Side-chain swaps in a minibinder against Demequina NAD(P)H-hydrate epimerase

The target was NAD(P)H-hydrate epimerase from Demequina, and the binder was a 92-residue helical miniprotein. Every structure and binding effect described here was computed, and none was measured.

Target sequence: MTDDTEVPIPSAALPAPLTIAQIKEAELVALSRAPEDVLMDRAARAVARVVREELVAAGQLVPNAHVVILAGSGRNGGDALLAGALLAQDGADVTAVEVSTSAHARGKELFDAAGGVLLNAIAESGLRAADAEVKTADLVIDGIAGLGGTAGLRAPADHLVSVIPSSAVIVSVDLPSGLDADSGEVTGTHVTANVTVAFTAPSWCLVTAPASGAAGRIVVADVGVDVV

Starting design: MRRFRVIDRADRAIERLYDEFTEEERELIDAIYDWLENGDTRLIEALRERPGDEDVELARLFIESGDRNAARALLRRILRKLRRRLERRRRR

In silico complex, binder last:
Amino acid sequence: MTDDTEVPIPSAALPAPLTIAQIKEAELVALSRAPEDVLMDRAARAVARVVREELVAAGQLVPNAHVVILAGSGRNGGDALLAGALLAQDGADVTAVEVSTSAHARGKELFDAAGGVLLNAIAESGLRAADAEVKTADLVIDGIAGLGGTAGLRAPADHLVSVIPSSAVIVSVDLPSGLDADSGEVTGTHVTANVTVAFTAPSWCLVTAPASGAAGRIVVADVGVDVV
Amino acid sequence: MRRFRVIDRADRAIERLYDEFTEEERELIDAIYDWLENGDTRLIEALRERPGDEDVELARLFIESGDRNAARALLRRILRKLRRRLERRRRR
Repeated sequence: MTDDTEVPIPSAALPAPLTIAQIKEAELVALSRAPEDVLMDRAARAVARVVREELVAAGQLVPNAHVVILAGSGRNGGDALLAGALLAQDGADVTAVEVSTSAHARGKELFDAAGGVLLNAIAESGLRAADAEVKTADLVIDGIAGLGGTAGLRAPADHLVSVIPSSAVIVSVDLPSGLDADSGEVTGTHVTANVTVAFTAPSWCLVTAPASGAAGRIVVADVGVDVV
Repeated sequence: MRRFRVIDRADRAIERLYDEFTEEERELIDAIYDWLENGDTRLIEALRERPGDEDVELARLFIESGDRNAARALLRRILRKLRRRLERRRRR
């Protein structure tokens, strides 16, 4: 018998999408009130929580899970490194790869202190080691580029993304890297995530074709940034 | 009680399953952890006695060249392979 009792259980709705400019303005206000380190620590905890949930859902135990971070030089890479430090403290085998210039200094320091292994893929030995690590990852954290990114990934990041095994879970911080955050253009090499952890609100590109096709499941984390 | 020091544990299952590894595997595990914890170069001799493993050869080369982080990555990878190999044996 079909009646009112068949109404689907309501799911949590995503917050209303914002433009990149709106998200950045809200973040600037938050930074006038709290240190960047505080906001980054909150972001890192959210990313680590999602990673732990995804590892468990994939049938992995967090201790001894092999997690690889692809870290750019900006705050996005720093958030990923701090999440990696938390995961290493949980007993995961975490390797972070600097895919461009040097990653966020505090992020690197805490990641190393937690027992993470840091590689620089610009150097030949670092790239060879990074390639081997990515090819056997259980999960990859995409911390290459966030809301300030443009379309297309450059070497060596494009290569390292291309060798992620299909069995690995991909978690993007903020936005799948290689997408144009403003236009949503999907040209060139980019990450296709299983999960994207957005902060505060999803950007329009995460919910609008064509870029939405790369976002996977969207998780919006509250990092203490007020919108409106 | 922990068999290996905490600071550079690469794979917690290795510690739990240590006695189930072969003597040859345990010798390699011990040498790897000694290097990870103490930086001792005696690992080079242990790695040289295991020809034909690409990861072993690469780890040795990184150790000899002083590329400590690349060496750590490869040594942790070797430990993961040993653990996974043991787990496959246990399922038979």

The binder lay with helix 5 across a patch of target strands and an adjoining helix. Its Asn69, Arg76 and Arg77 hydrogen-bonded to the target backbone at Leu118, Gly115 and Ala132, respectively. Its Arg80 formed salt bridges with target Asp93 and Glu133, and its Arg84 with target Asp138. Binder Phe62 in helix 4 and Asp67 in the following loop met target Ser125. Below, residues belong to the binder unless marked as the target's.

The first design swapped Ala10 to Lys and Ala73 to Lys, and it ranked far lower. Ala10 in helix 1 had only grazed target Asp93, whereas Ala73 in helix 5 had nestled against target Leu119 and Glu133. No reliable pose emerged, but a long lysine may not have fitted where the small Ala73 sat.

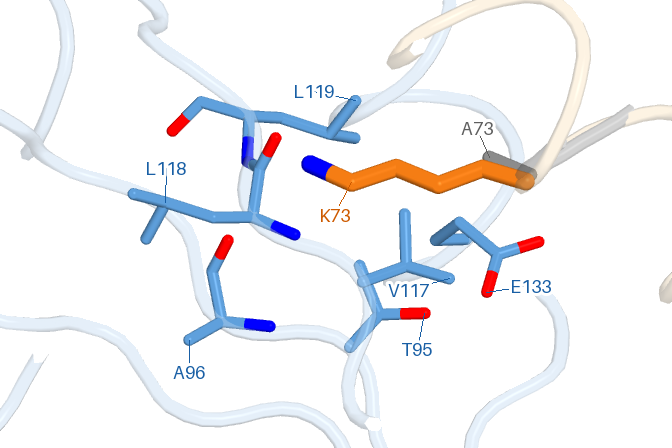
Ala73 to Lys laid onto the earlier pose, with the old side chain gray, the new one orange and target residues, including Leu119 and Glu133, blue. Only one of the repeated predictions is pictured each time, with dashes for its possible hydrogen bonds; the discussion ignores those that don't recur across predictions.

Swapping Arg77 to Gln and Arg80 to Lys was predicted to diminish binding greatly. Arg77 had held target Ala132, while Arg80 had rested on target His66 and bridged target Asp93 and Glu133. Lysine keeps the charge but lacks the broad guanidinium group that can span neighboring carboxylates. That was a possible cause, although the pose was uncertain and neither swap was isolated.

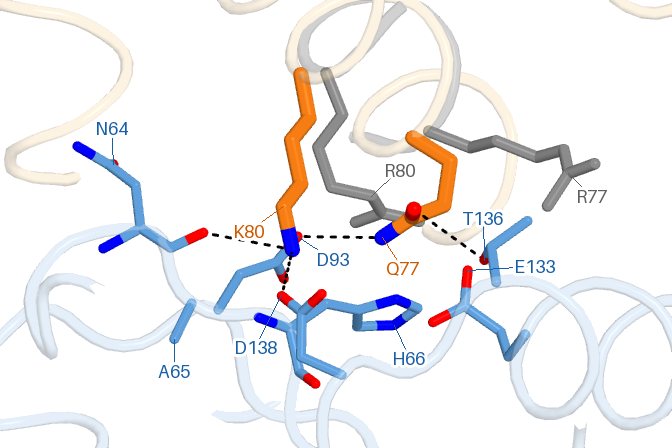
Arg77 to Gln and Arg80 to Lys near target His66, Asp93, Glu133 and Thr136.

With Arg76 to Tyr and Arg80 to Asn, predicted affinity decreased sharply. Arg76 had lain along target Val117 and bonded to the backbone of target Gly115. The variant could not be placed with confidence, but both swaps removed positive charge near acidic target residues, and asparagine was probably too short to replace Arg80.

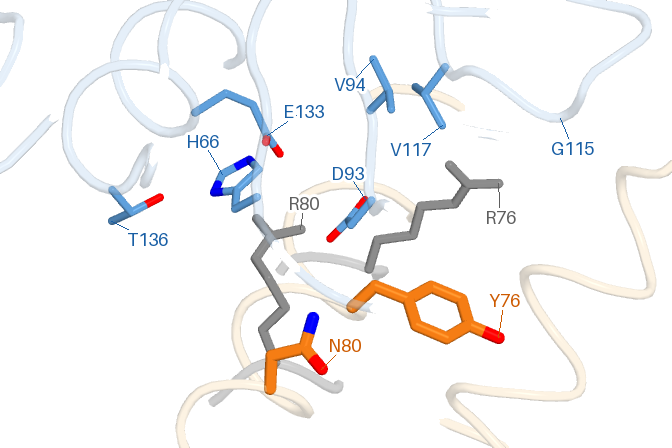
Arg76 to Tyr and Arg80 to Asn beside target Asp93, Gly115, Val117 and Glu133.

A design combining Arg12 to Ser, Ala70 to Tyr and Arg72 to Thr ranked lower than the start. Arg12 in helix 1 had no lasting target contact. In helix 5, Ala70 had skimmed target Leu119, Ser125 and Ala129, and Arg72 had leaned on target Val117. Crowding by the tyrosine or lost packing could have contributed, but there was no dependable pose to check.

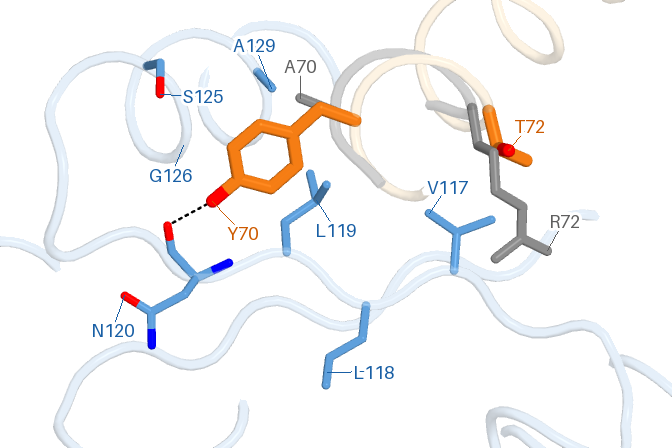
Ala70 to Tyr and Arg72 to Thr with target Val117, Leu119, Ser125 and Ala129.

The pair Ala10 to Val and Arg68 to Lys ranked far higher and became the working design. Position 10 lost its faint touch on target Asp93, and position 68 in helix 5 had no steady contact before or after. Elsewhere, helix 4 gained packing, with Leu58 against target Arg128 and Leu61 against target Ser125 and Arg128. Meanwhile Leu74 let go of target Ala129, and Arg77 lost its hold on target Ala132. The binder seemed to have shifted toward helix 4, for reasons the swapped residues' contacts did not reveal.

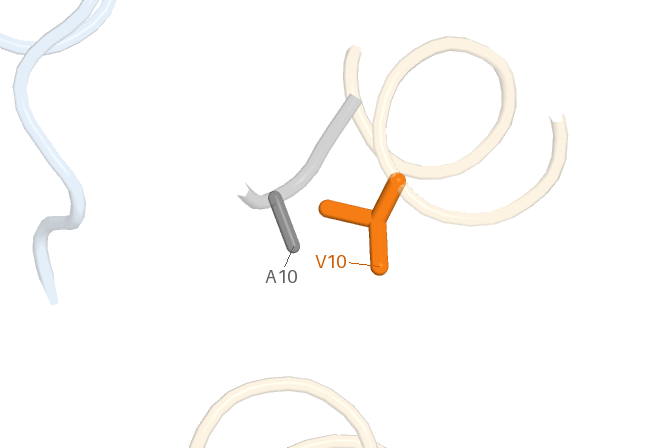
Ala10 to Val, with no target residue close enough to draw.

Ala13 to Glu together with Arg77 to Gln was expected to enhance affinity, and both were carried forward. Position 13 in helix 1 stayed out of steady contact. Arg77 had by now only brushed the target helix, whereas Gln77 hydrogen-bonded to target Glu133 and Thr136 and to the backbone of target Ala132. A shorter amide that both donates and accepts hydrogen bonds plausibly suited this spot. The result also cast suspicion on Lys80 in the earlier design containing Gln77.

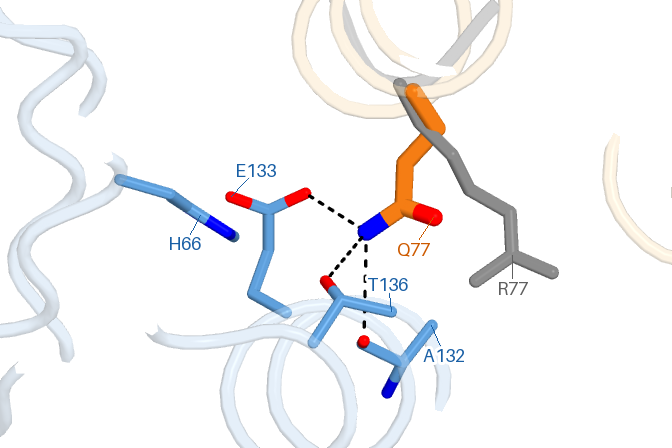
Arg77 to Gln among target His66, Ala132, Glu133 and Thr136.

The next design, with Phe62 to His, Gln77 to Ile and Arg80 to Glu, was predicted to bind much more weakly. Phe62 had covered target Ser125 and Ala129, and histidine offered a smaller, more polar ring. Isoleucine could not make the side-chain hydrogen bonds of Gln77, and Glu80 would probably repel target Asp93 and Glu133. Any of these might explain why the variant found no convincing position.

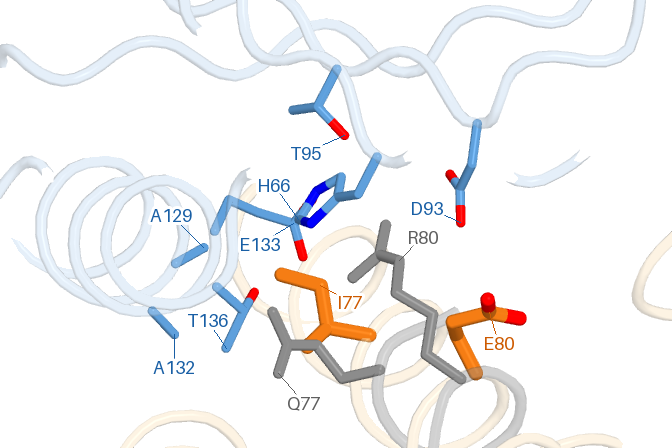
Gln77 to Ile and Arg80 to Glu laid onto the earlier pose, near target Asp93, Ala132, Glu133 and Thr136.

Predicted affinity decreased steeply with Arg9 to Ala, Asn69 to Thr and Arg83 to His. Arg9 in helix 1 had lightly touched target loop residues Asn64, Gly91 and Ala92. Toward opposite ends of helix 5, Asn69 had bonded to the backbone of target Leu118, and Arg83 to target Asn64. The shorter replacements may have fallen short of those partners, though the pose was too uncertain to tell.

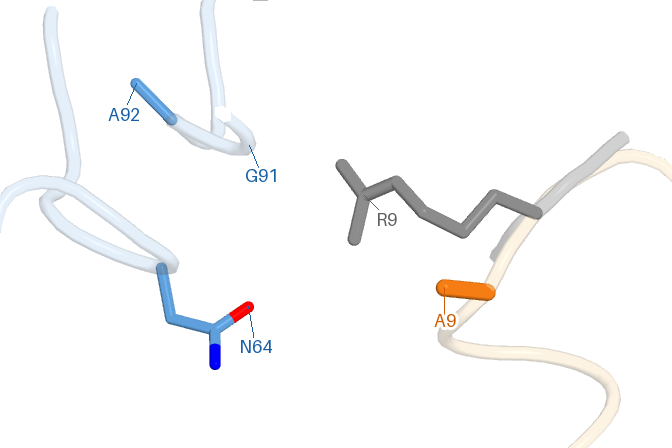
Arg9 to Ala laid onto the earlier pose, beside target Asn64, Gly91 and Ala92.

Changing Asn38 to Arg and Arg60 to Val gave a design that ranked far lower. Neither original residue, in helices 2 and 4 respectively, had steadily touched the target, and the variant had no trustworthy pose. Contacts did not explain the loss, which may have arisen within the binder's own fold.

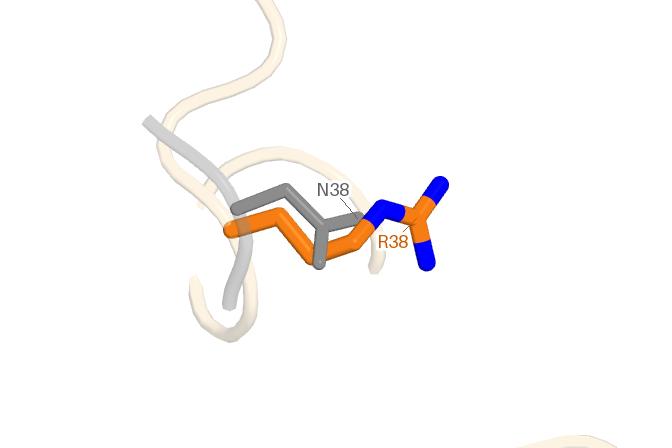
Asn38 to Arg laid onto the earlier pose, with no target residue near enough to show.

Ile7 to Glu with Arg84 to Ala left predicted affinity about the same, and the working design was kept. Glu7, in a loop, gained a glancing contact with target Gly115, while Ala84 in helix 5 gave up the salt bridge to target Asp138. That bridge appeared dispensable, unless the other swap offset its loss.

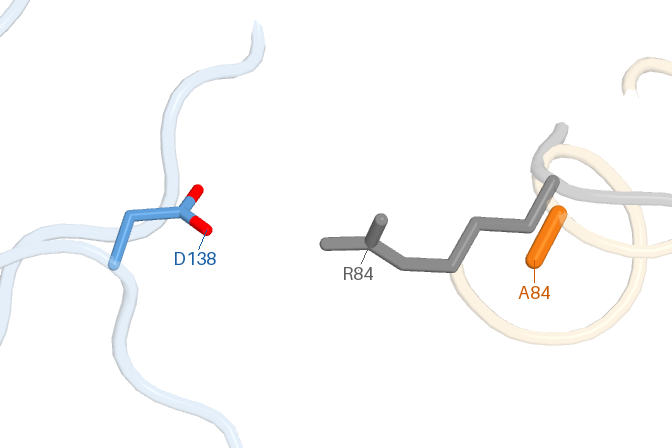
Arg84 to Ala with target Asp138.

Together, Leu61 to Ser, Asp67 to Ile and Arg76 to Tyr were expected to reduce affinity substantially. Ser61 traded packing along target Glu124, Ser125 and Arg128 for a hydrogen bond to that arginine. Ile67 lost the aspartate's hydrogen bonds to target Ser125 and the backbone of target Gly126. Tyr76 lay against target Asp93 and Val117, but lacked the arginine's salt bridge to that aspartate and its backbone bond to target Gly115. New contacts from Val6 to target Gly115 and from Arg83 to target Asp93 evidently did not compensate.

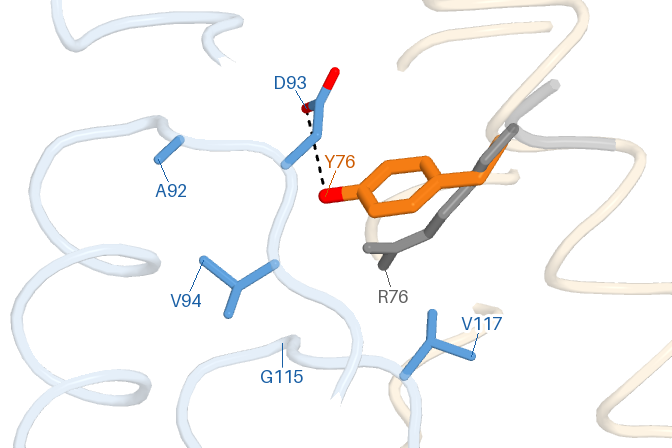
Arg76 to Tyr near target Asp93, Gly115 and Val117.

A design carrying Val10 to Ala, Glu37 to Asp and Ser65 to Ala was predicted to bind more tightly and became the working design. Positions 10 and 37 had no steady target contact, and position 65 in helix 4 grazed target Ser125 both before and after. Contacts offered no explanation, although alanine's preference for helices may have helped. The return to Ala10 suggested that valine was not needed to keep the earlier gain.

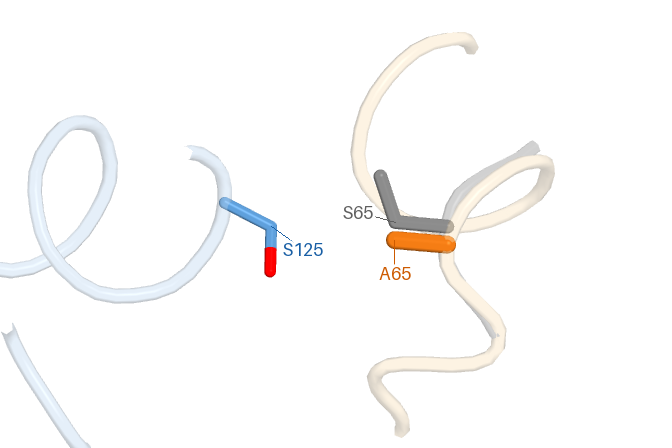
Ser65 to Ala beside target Ser125.

With Phe62 to Ser, Ala73 to Gly and Arg80 to Leu, the design ranked far lower. Ser62 kept only a trace of the ring's packing across target Ser125, Arg128 and Ala129, and Gly73 no longer rested on target Glu133. Leu80 lost the bonds to target His66, Asp93 and Glu133, and Gln77 also lost its backbone bond to target Ala132. Removing packing and charge pairing together probably loosened the whole interface.

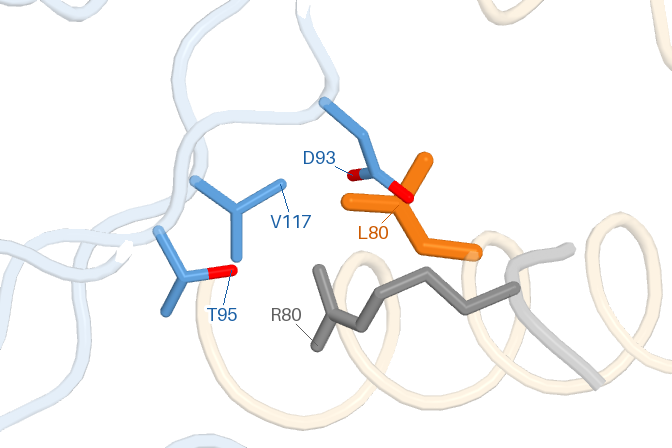
Arg80 to Leu, with the old binder laid onto the new pose, near target Asp93, Thr95 and Val117.

Asp67 to Glu paired with Arg80 to His was predicted to diminish binding severely. Glu67 kept the hydrogen bond to target Ser125, though not the packing. His80 made only faint contact with target His66 and Thr136, and the salt bridges were gone. Their loss seemed the likelier cause, and new packing of Gln77 against target Glu133 did not make up for it.

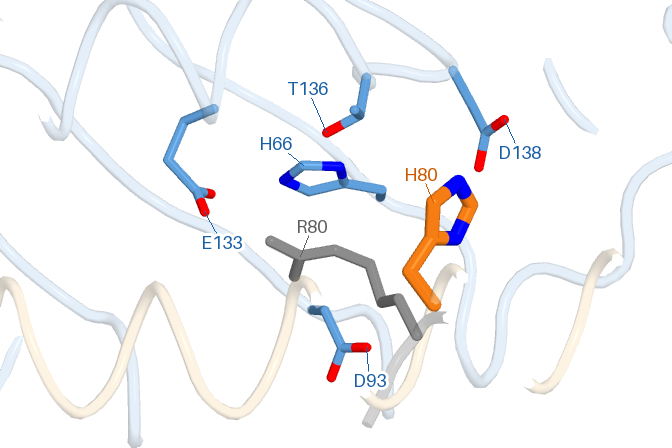
Arg80 to His among target His66, Asp93, Glu133 and Thr136.

After Glu15 to Gln and Asp40 to Ser, predicted binding was essentially unchanged, and neither swap was kept. Position 15 in helix 1 and position 40 in a loop had no steady target contact in either form, so their negative charges seemed to matter little.

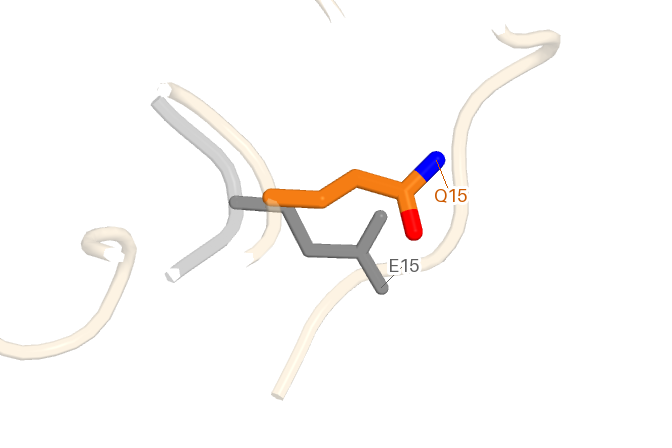
Glu15 to Gln, with no target residue within drawing distance.

The best design overall ranked far higher than the start and had a confidently predicted interface. It carried Ala13 to Glu, Glu37 to Asp, Ser65 to Ala, Arg68 to Lys and Arg77 to Gln.

Final design: MRRFRVIDRADREIERLYDEFTEEERELIDAIYDWLDNGDTRLIEALRERPGDEDVELARLFIEAGDKNAARALLRQILRKLRRRLERRRRR

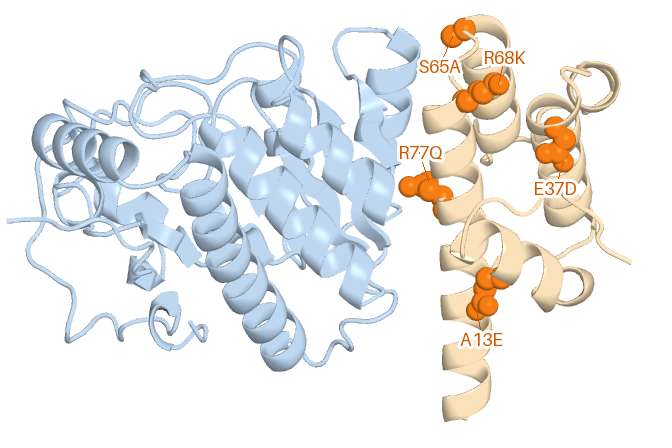
The whole final complex, with the target pale blue, the binder pale orange and side chains that differ from the start as orange spheres.

For this target, the predictions favored a helix 5 with long, positively charged side chains facing the acidic residues: Arg80 between target His66, Asp93 and Glu133, and Arg76 reaching target Asp93, Gly115 and Val117. Around them they favored hydrogen bonding, from Gln77 to target Ala132, Glu133 and Thr136, from Asn69 to the backbone of target Leu118, and from Arg83 to target Asn64. A small Ala73 suited the close approach to target Glu133. Against the target helix, the preferred design placed hydrophobic Leu58, Leu61 and Phe62 around target Arg128, paired Glu54 with that arginine, and bonded Asp67 to target Ser125.

The predictions disfavored every design that replaced Arg80, even with lysine. They also disfavored designs with tyrosine at 70 or 76, lysine or glycine at 73, isoleucine at 67 or 77, or smaller polar residues at 61 or 62. Because swaps always came in groups, these preferences remained inferences, and the large shifts from swaps outside the interface suggested that the supporting helices mattered too.